User: The target is the RNA polymerase II subunit B1 CTD phosphatase RPAP2 homolog from Pteriomorphia.

Target sequence: MDKKKALEEKIRFQVECEKTAHLTVQRLLDNPVTEDFLIDSGRLIKPEHYDDVIEERAISHQCGYPVCPNSLANNFCSNECYNASNYYKSQLSTSPLWMRKNQKIPTLMLLSKPEARYV

Starting nanobody, numbered sequentially: EVQLVESGGGLVQPGGSLRLSCAASGRIPLVLAMGWYRQAPGKGRELVAGILVLDDSTGYADSVKGRFTISRDNAKNTLYLQMNSLRPEDTAVYYCAFSVSVGMILDEDNVDYWGQGTLVTVSS

Predicted starting complex, target first:
Amino acid sequence: MDKKKALEEKIRFQVECEKTAHLTVQRLLDNPVTEDFLIDSGRLIKPEHYDDVIEERAISHQCGYPVCPNSLANNFCSNECYNASNYYKSQLSTSPLWMRKNQKIPTLMLLSKPEARYV
Amino acid sequence: EVQLVESGGGLVQPGGSLRLSCAASGRIPLVLAMGWYRQAPGKGRELVAGILVLDDSTGYADSVKGRFTISRDNAKNTLYLQMNSLRPEDTAVYYCAFSVSVGMILDEDNVDYWGQGTLVTVSS
Repeated sequence: MDKKKALEEKIRFQVECEKTAHLTVQRLLDNPVTEDFLIDSGRLIKPEHYDDVIEERAISHQCGYPVCPNSLANNFCSNECYNASNYYKSQLSTSPLWMRKNQKIPTLMLLSKPEARYV
Repeated sequence: EVQLVESGGGLVQPGGSLRLSCAASGRIPLVLAMGWYRQAPGKGRELVAGILVLDDSTGYADSVKGRFTISRDNAKNTLYLQMNSLRPEDTAVYYCAFSVSVGMILDEDNVDYWGQGTLVTVSS
């Protein structure tokens, strides 16, 4: 195998992994996000990407926990959502995205889904 | 278990059109890439068209640009290939491919799910 071509493919893969992480962050700004998508997202992001999700949701006046539909002025609408969000974040790998093995079955767990709130 | 089933292949005259479909059955994980590969007699398998799931960006082999269009139906997990202005050199078995990795667009070894293939013959 041509060593130069192999290096170029590795770099392209790393770039695509980083792009995927940023697109995943954008999708996690929806209101609300499904539990299945939040679980599936864990292999695509690092904890620092999730911190960006919380920050961007706060700017848009949404609860920081992506599956919670509540609008608010604070980062989280309740201690329940704060704890559920931290539980999710604690399960995220810090490994480089491009070194992770593909997972067909998600392993992440969520705490109970927050109840919807009327406006 | 995930199974991919292609349909829409057949015999067509040069200049004709065909629409291939690929339906997924079973519970599939979040896929990030979908595509169509083809293998002509006596040749290797090549990526013809691909689509990335998160932003729907598409890519095509140079030999089919402007003639083929890849698309998908989000609700049904169905992948399509519209093939127009068909030529004899498009004759091949066409395979649907899904992957949980964007790496599929670079290397077919990253494909996680293959269909069994559908034959397209373009002959006068």

Advisor: All structures and binding effects here come from computation, not measurement.

User: The nanobody's Leu30, in CDR1, rests against target Asp40 and makes a backbone hydrogen bond to Arg43. Is leucine 30 to tyrosine expected to enhance or reduce affinity?

Advisor: It is expected to reduce it sharply. No reliable binding arrangement emerges, perhaps because the ring is too bulky here.

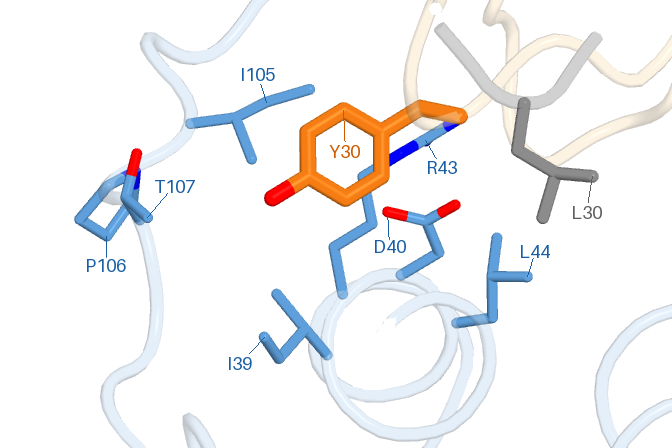
Leucine 30 to tyrosine near target Asp40, Arg43 and Leu44, with the old side chain gray, the new one orange and target residues blue. In every panel, a dashed line is a polar contact in that particular model; some don't hold up in repeat predictions, and the text doesn't count them.

User: Binder Pro29 touches target Lys104, Leu32 touches Leu44, and Asp55 in CDR2 contacts Leu23 and salt-bridges Lys19. How would proline 29 to aspartate, leucine 32 to tryptophan and aspartate 55 to tyrosine change the interaction?

Advisor: They are predicted to weaken it greatly, leaving no dependable pose. Losing the charge pair could contribute, but the three mutations cannot be separated.

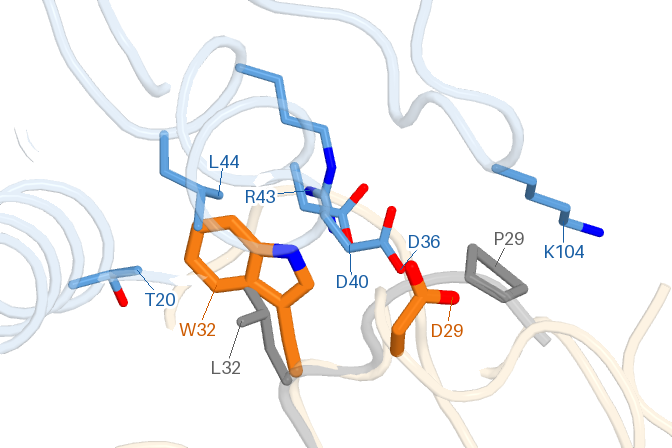
Leucine 32 to tryptophan and proline 29 to aspartate, overlaid on the earlier pose near target Leu44 and Lys104.

User: Would aspartate 55 to proline, replacing target Lys19's partner, plus isoleucine 105 to tyrosine, at a CDR3 position without steady contact, bind weaker or stronger than the running best?

Advisor: Much weaker, the prediction says, with no trustworthy placement. Proline removes the charge and restricts the backbone, though the tyrosine may also matter.

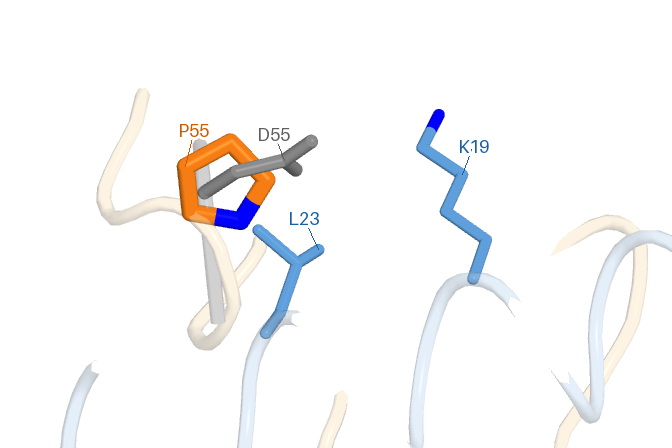
Aspartate 55 to proline beside target Lys19 and Leu23.

User: Ser101 in CDR3 grazes target Phe13 and Asn102. Is serine 101 to isoleucine likely to strengthen binding?

Advisor: No, it is predicted to weaken it, and the pose becomes uncertain. There may be too little room for a branched side chain.

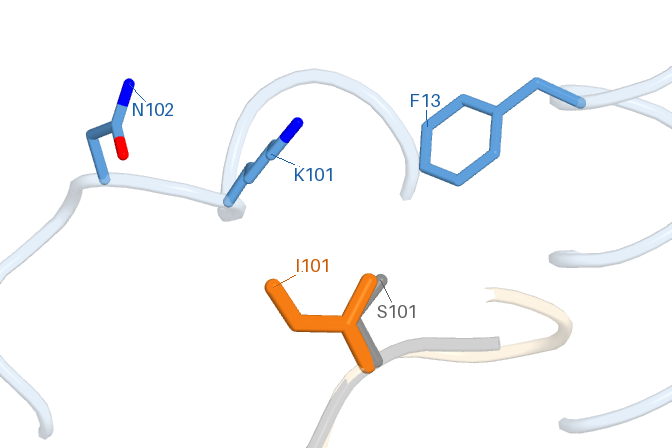
Serine 101 to isoleucine near target Phe13, Lys101 and Asn102.

User: Tyr113 in CDR3 lies against target Lys104. Is tyrosine 113 to arginine expected to raise or lower affinity?

Advisor: It is expected to lower it greatly, and no convincing complex forms. Plausibly, a ring that can cradle the lysine gives way to a charge that repels it.

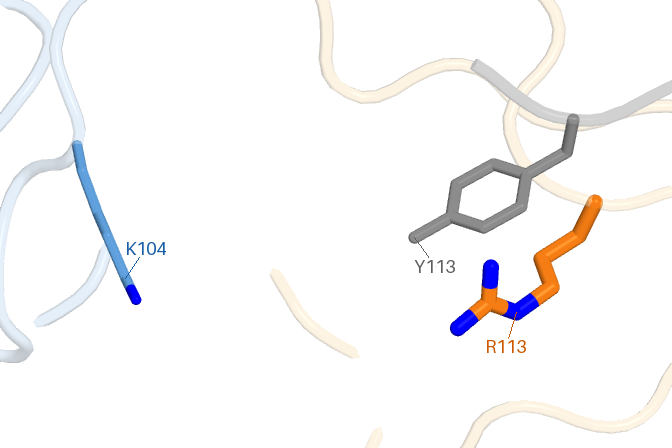
Tyrosine 113 to arginine beside target Lys104.

User: How would proline 29 to glycine, at the contact with target Lys104, and isoleucine 105 to valine, which has no steady partner, change the interaction?

Advisor: They are predicted to weaken it. The nanobody shifts, Gly29 just brushes target Asp40, and Val105 stays unengaged. Binder Arg27 gains a salt bridge to Asp40 and Leu30 reaches target Phe37, while Leu106 leaves target Phe13. Glycine may loosen CDR1, although neither mutation is isolated.

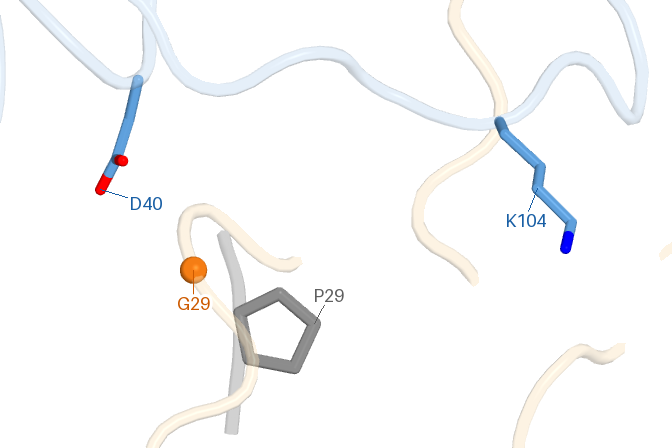
Proline 29 to glycine near target Asp40 and Lys104.

User: Val102 in CDR3 sits against target Phe13 and Glu16. Would the valine 102 to alanine variant bind weaker or stronger?

Advisor: Probably neither; the predictions are roughly equal, so the starting design remains the running best. Ala102 makes a backbone hydrogen bond to target Thr20. The pose shifts, with the same changes at binder Arg27, Leu30 and Leu106, and Pro29 meets target Asp40. The gains may offset the lost packing.

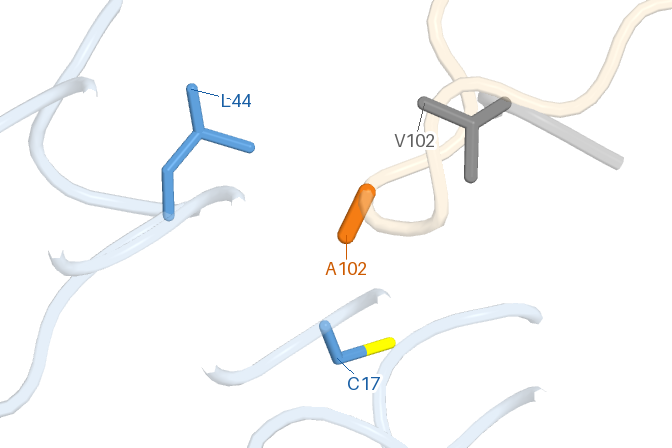
Valine 102 to alanine near target Cys17 and Leu44, with the old binder overlaid on the new pose.

User: Binder Pro29 touches target Lys104, Leu30 holds Asp40 and Arg43, and Ser101 skims Phe13 and Asn102. Are proline 29 to arginine, leucine 30 to isoleucine and serine 101 to arginine likely to strengthen binding?

Advisor: No, they are predicted to weaken it severely, with no reliable pose. Two added positive charges may suit this lysine- and arginine-rich surface poorly, but any of the three could be responsible.

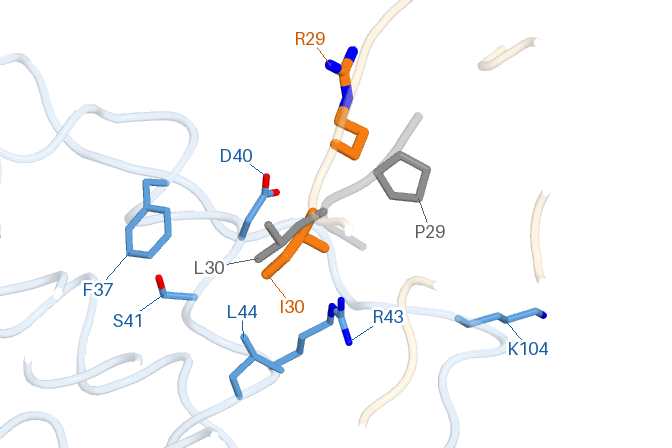
Leucine 30 to isoleucine and proline 29 to arginine near target Asp40, Arg43 and Lys104.

User: Leu54 in CDR2 contacts target Leu23 and Phe37, and Leu106 in CDR3 contacts Phe13. Are leucine 54 to methionine and leucine 106 to threonine expected to enhance or reduce affinity?

Advisor: They are expected to do neither, and are not kept. Met54 retains both partners and adds target Thr24, while Thr106 has no steady contact. In a shifted pose, binder Arg27 pairs with target Asp40, Leu30 gains Phe37 and Leu44, and Asp55 leaves Leu23. Methionine seems to preserve the hydrophobic fit.

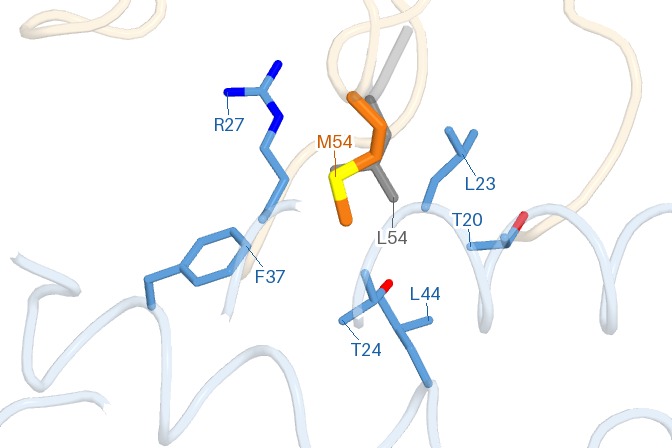
Leucine 54 to methionine near target Leu23, Thr24 and Phe37.

User: Binder Gly103 grazes target Phe13, Leu106 leans on it, and Ile105 lacks a steady partner. How would glycine 103 to lysine, isoleucine 105 to tyrosine and leucine 106 to isoleucine change the interaction?

Advisor: They would weaken it greatly, by prediction, and no clear pose remains. Larger residues may crowd CDR3, but no single mutation can be blamed.

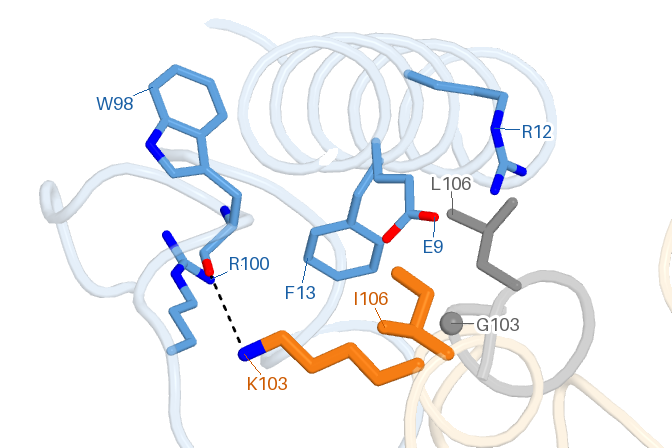
Leucine 106 to isoleucine and glycine 103 to lysine near target Arg12, Phe13 and Trp98.

User: Binder Leu32 meets target Leu44, and Gly103 brushes Phe13. Would leucine 32 to tyrosine with glycine 103 to aspartate bind weaker or stronger?

Advisor: Far weaker is the prediction, without a credible placement. The ring might crowd target Leu44, or the aspartate might repel target Glu16.

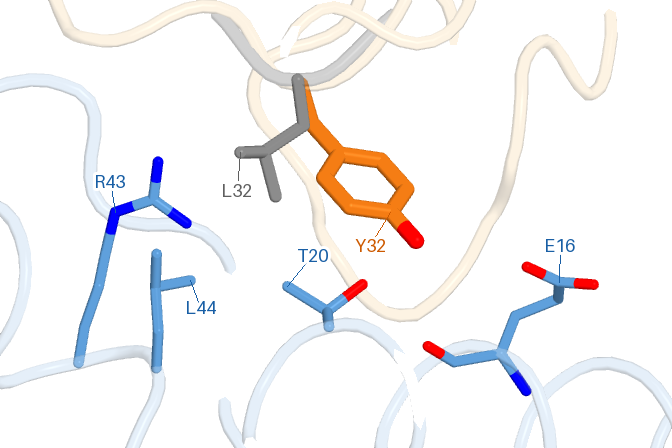
Leucine 32 to tyrosine, overlaid on the earlier pose near target Thr20, Arg43 and Leu44.

User: Binder Gly103 lightly touches target Phe13, and Asp112 in CDR3 lies against Lys104. Are glycine 103 to leucine and aspartate 112 to tryptophan likely to strengthen binding?

Advisor: No, a large weakening is predicted, and the pose is unresolved. Added bulk could be the cause, as could losing a negative charge beside the lysine.

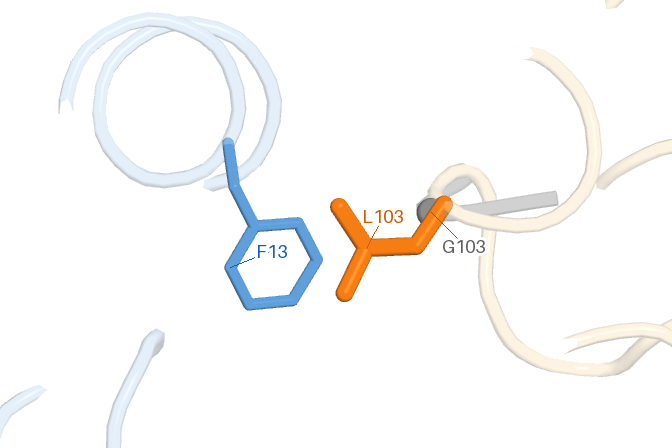
Glycine 103 to leucine, overlaid on the earlier pose near target Phe13.

User: Binder Arg27 in CDR1 has no steady contact, and Leu32 touches target Leu44. Are arginine 27 to tryptophan and leucine 32 to phenylalanine expected to raise or lower affinity?

Advisor: They are expected to lower it sharply, with no dependable complex. Every aromatic tried at 32 has accompanied a large predicted loss, suggesting limited space, though always alongside other mutations.

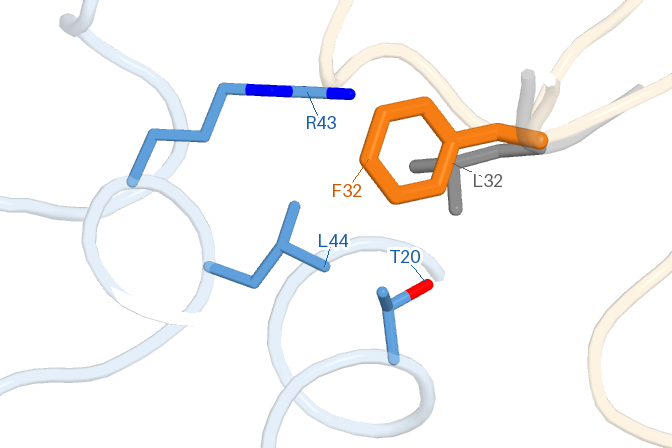
Leucine 32 to phenylalanine, overlaid on the earlier pose near target Thr20, Arg43 and Leu44.

User: Binder Val102 contacts target Phe13 and Glu16, while Ile105 has no steady partner. How would valine 102 to proline and isoleucine 105 to leucine change the interaction?

Advisor: They are predicted to strengthen it, making this candidate the running best. Pro102 nestles against target Glu16, Cys17 and Thr20, while Leu105 stays unengaged. As the pose shifts, binder Pro29 gains a backbone hydrogen bond to target Arg43, Arg27 pairs with Asp40, Leu30 reaches Phe37, and Leu106 leaves Phe13. Those last three changes also occurred without improvement. Proline may brace CDR3 against the target helix, but the credit belongs to the pair.

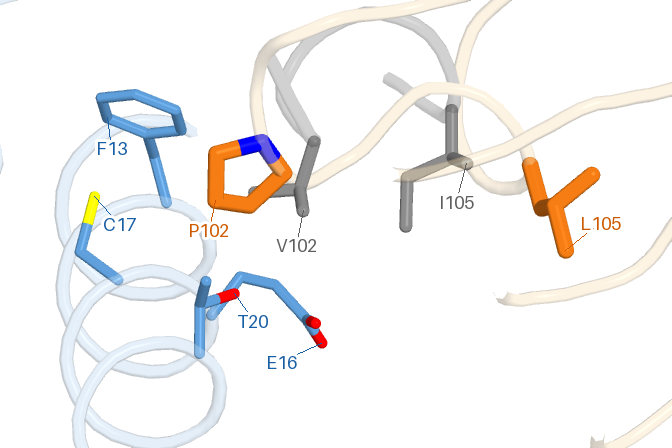
Valine 102 to proline and isoleucine 105 to leucine near target Phe13, Glu16, Cys17 and Thr20.

User: In this running best, Asp55 touches only target Leu23, while Leu52 in CDR2 and Gly103 have no steady contacts. Would leucine 52 to asparagine, aspartate 55 to glutamate and glycine 103 to serine bind weaker or stronger?

Advisor: Stronger, the prediction says, and all three carry forward. Glu55 keeps target Leu23 and restores the salt bridge to Lys19. Ser103 grazes target Glu16, and Asn52 has no steady partner. Glutamate's longer reach is a plausible reason, though it is not isolated.

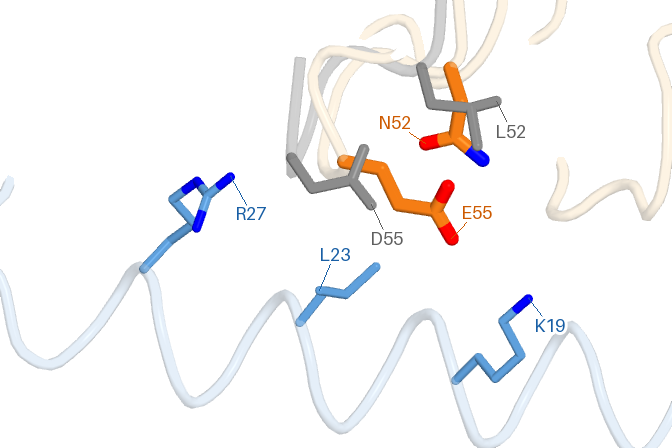
Aspartate 55 to glutamate and leucine 52 to asparagine near target Lys19, Leu23 and Arg27.

User: Binder Ser101 now has no steady contact. Is serine 101 to glycine likely to strengthen binding?

Advisor: Yes, a gain is predicted, and this candidate becomes the running best. Gly101 only skims target Leu44. Binder Pro102 trades target Thr20 for Leu97 and Arg100, Pro29 gains target Ile105, and Leu30 loses Leu44. Dropping the side chain may let the loop settle, consistent with the poorer showing of isoleucine and arginine here.

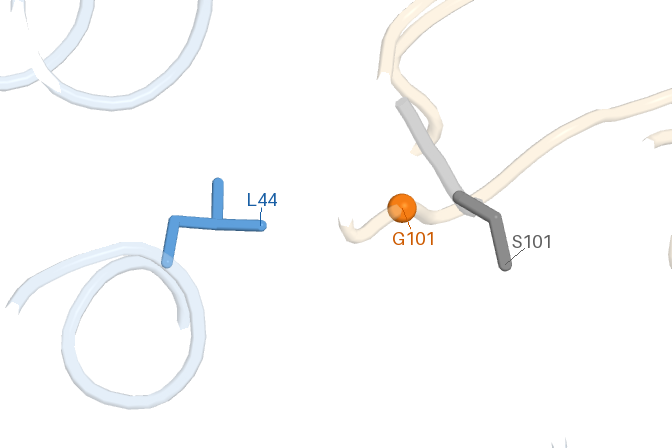
Serine 101 to glycine near target Leu44.

User: Which design is best overall?

Advisor: That last candidate, carrying Asn52, Glu55, Gly101, Pro102, Ser103 and Leu105. It is predicted to bind far better than the start, with moderate confidence in its interface.

Final sequence: EVQLVESGGGLVQPGGSLRLSCAASGRIPLVLAMGWYRQAPGKGRELVAGINVLEDSTGYADSVKGRFTISRDNAKNTLYLQMNSLRPEDTAVYYCAFSVGPSMLLDEDNVDYWGQGTLVTVSS

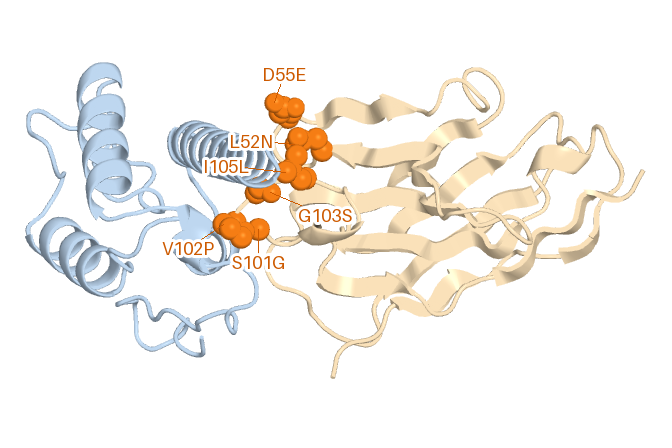
The final complex, with the target pale blue, the binder pale orange and side chains that differ from the start as orange spheres.

User: What does this target want from a binder?

Advisor: In CDR3, the predictions favor compact residues: glycine at 101, proline at 102 against target Phe13, Cys17, Leu97, Arg100 and Lys101, and serine at 103 against Phe13, Glu16 and Cys17. Binder Met104 covers target Lys19, Thr20 and Leu23, Leu105 meets Glu16, and Asp109 and Asn110 hydrogen-bond to Lys101.

In CDR2, they favor a hydrophobic side chain at 54 for target Leu23 and Phe37, and an acid at 55 that reaches Lys19. In CDR1, they favor keeping Arg27 opposite target Asp40, and leucines at 30 and 32 against Phe37 and Leu44. The backbones of binder Pro29, Leu30 and Val100 hydrogen-bond to target Arg43.

The clearest things to avoid, each tried alone in the starting design, are tyrosine at 30, isoleucine at 101 and arginine at 113. Aromatics at 32, larger residues than serine at 103 and loss of the acid at 55 also look unfavorable, though only from combined mutations.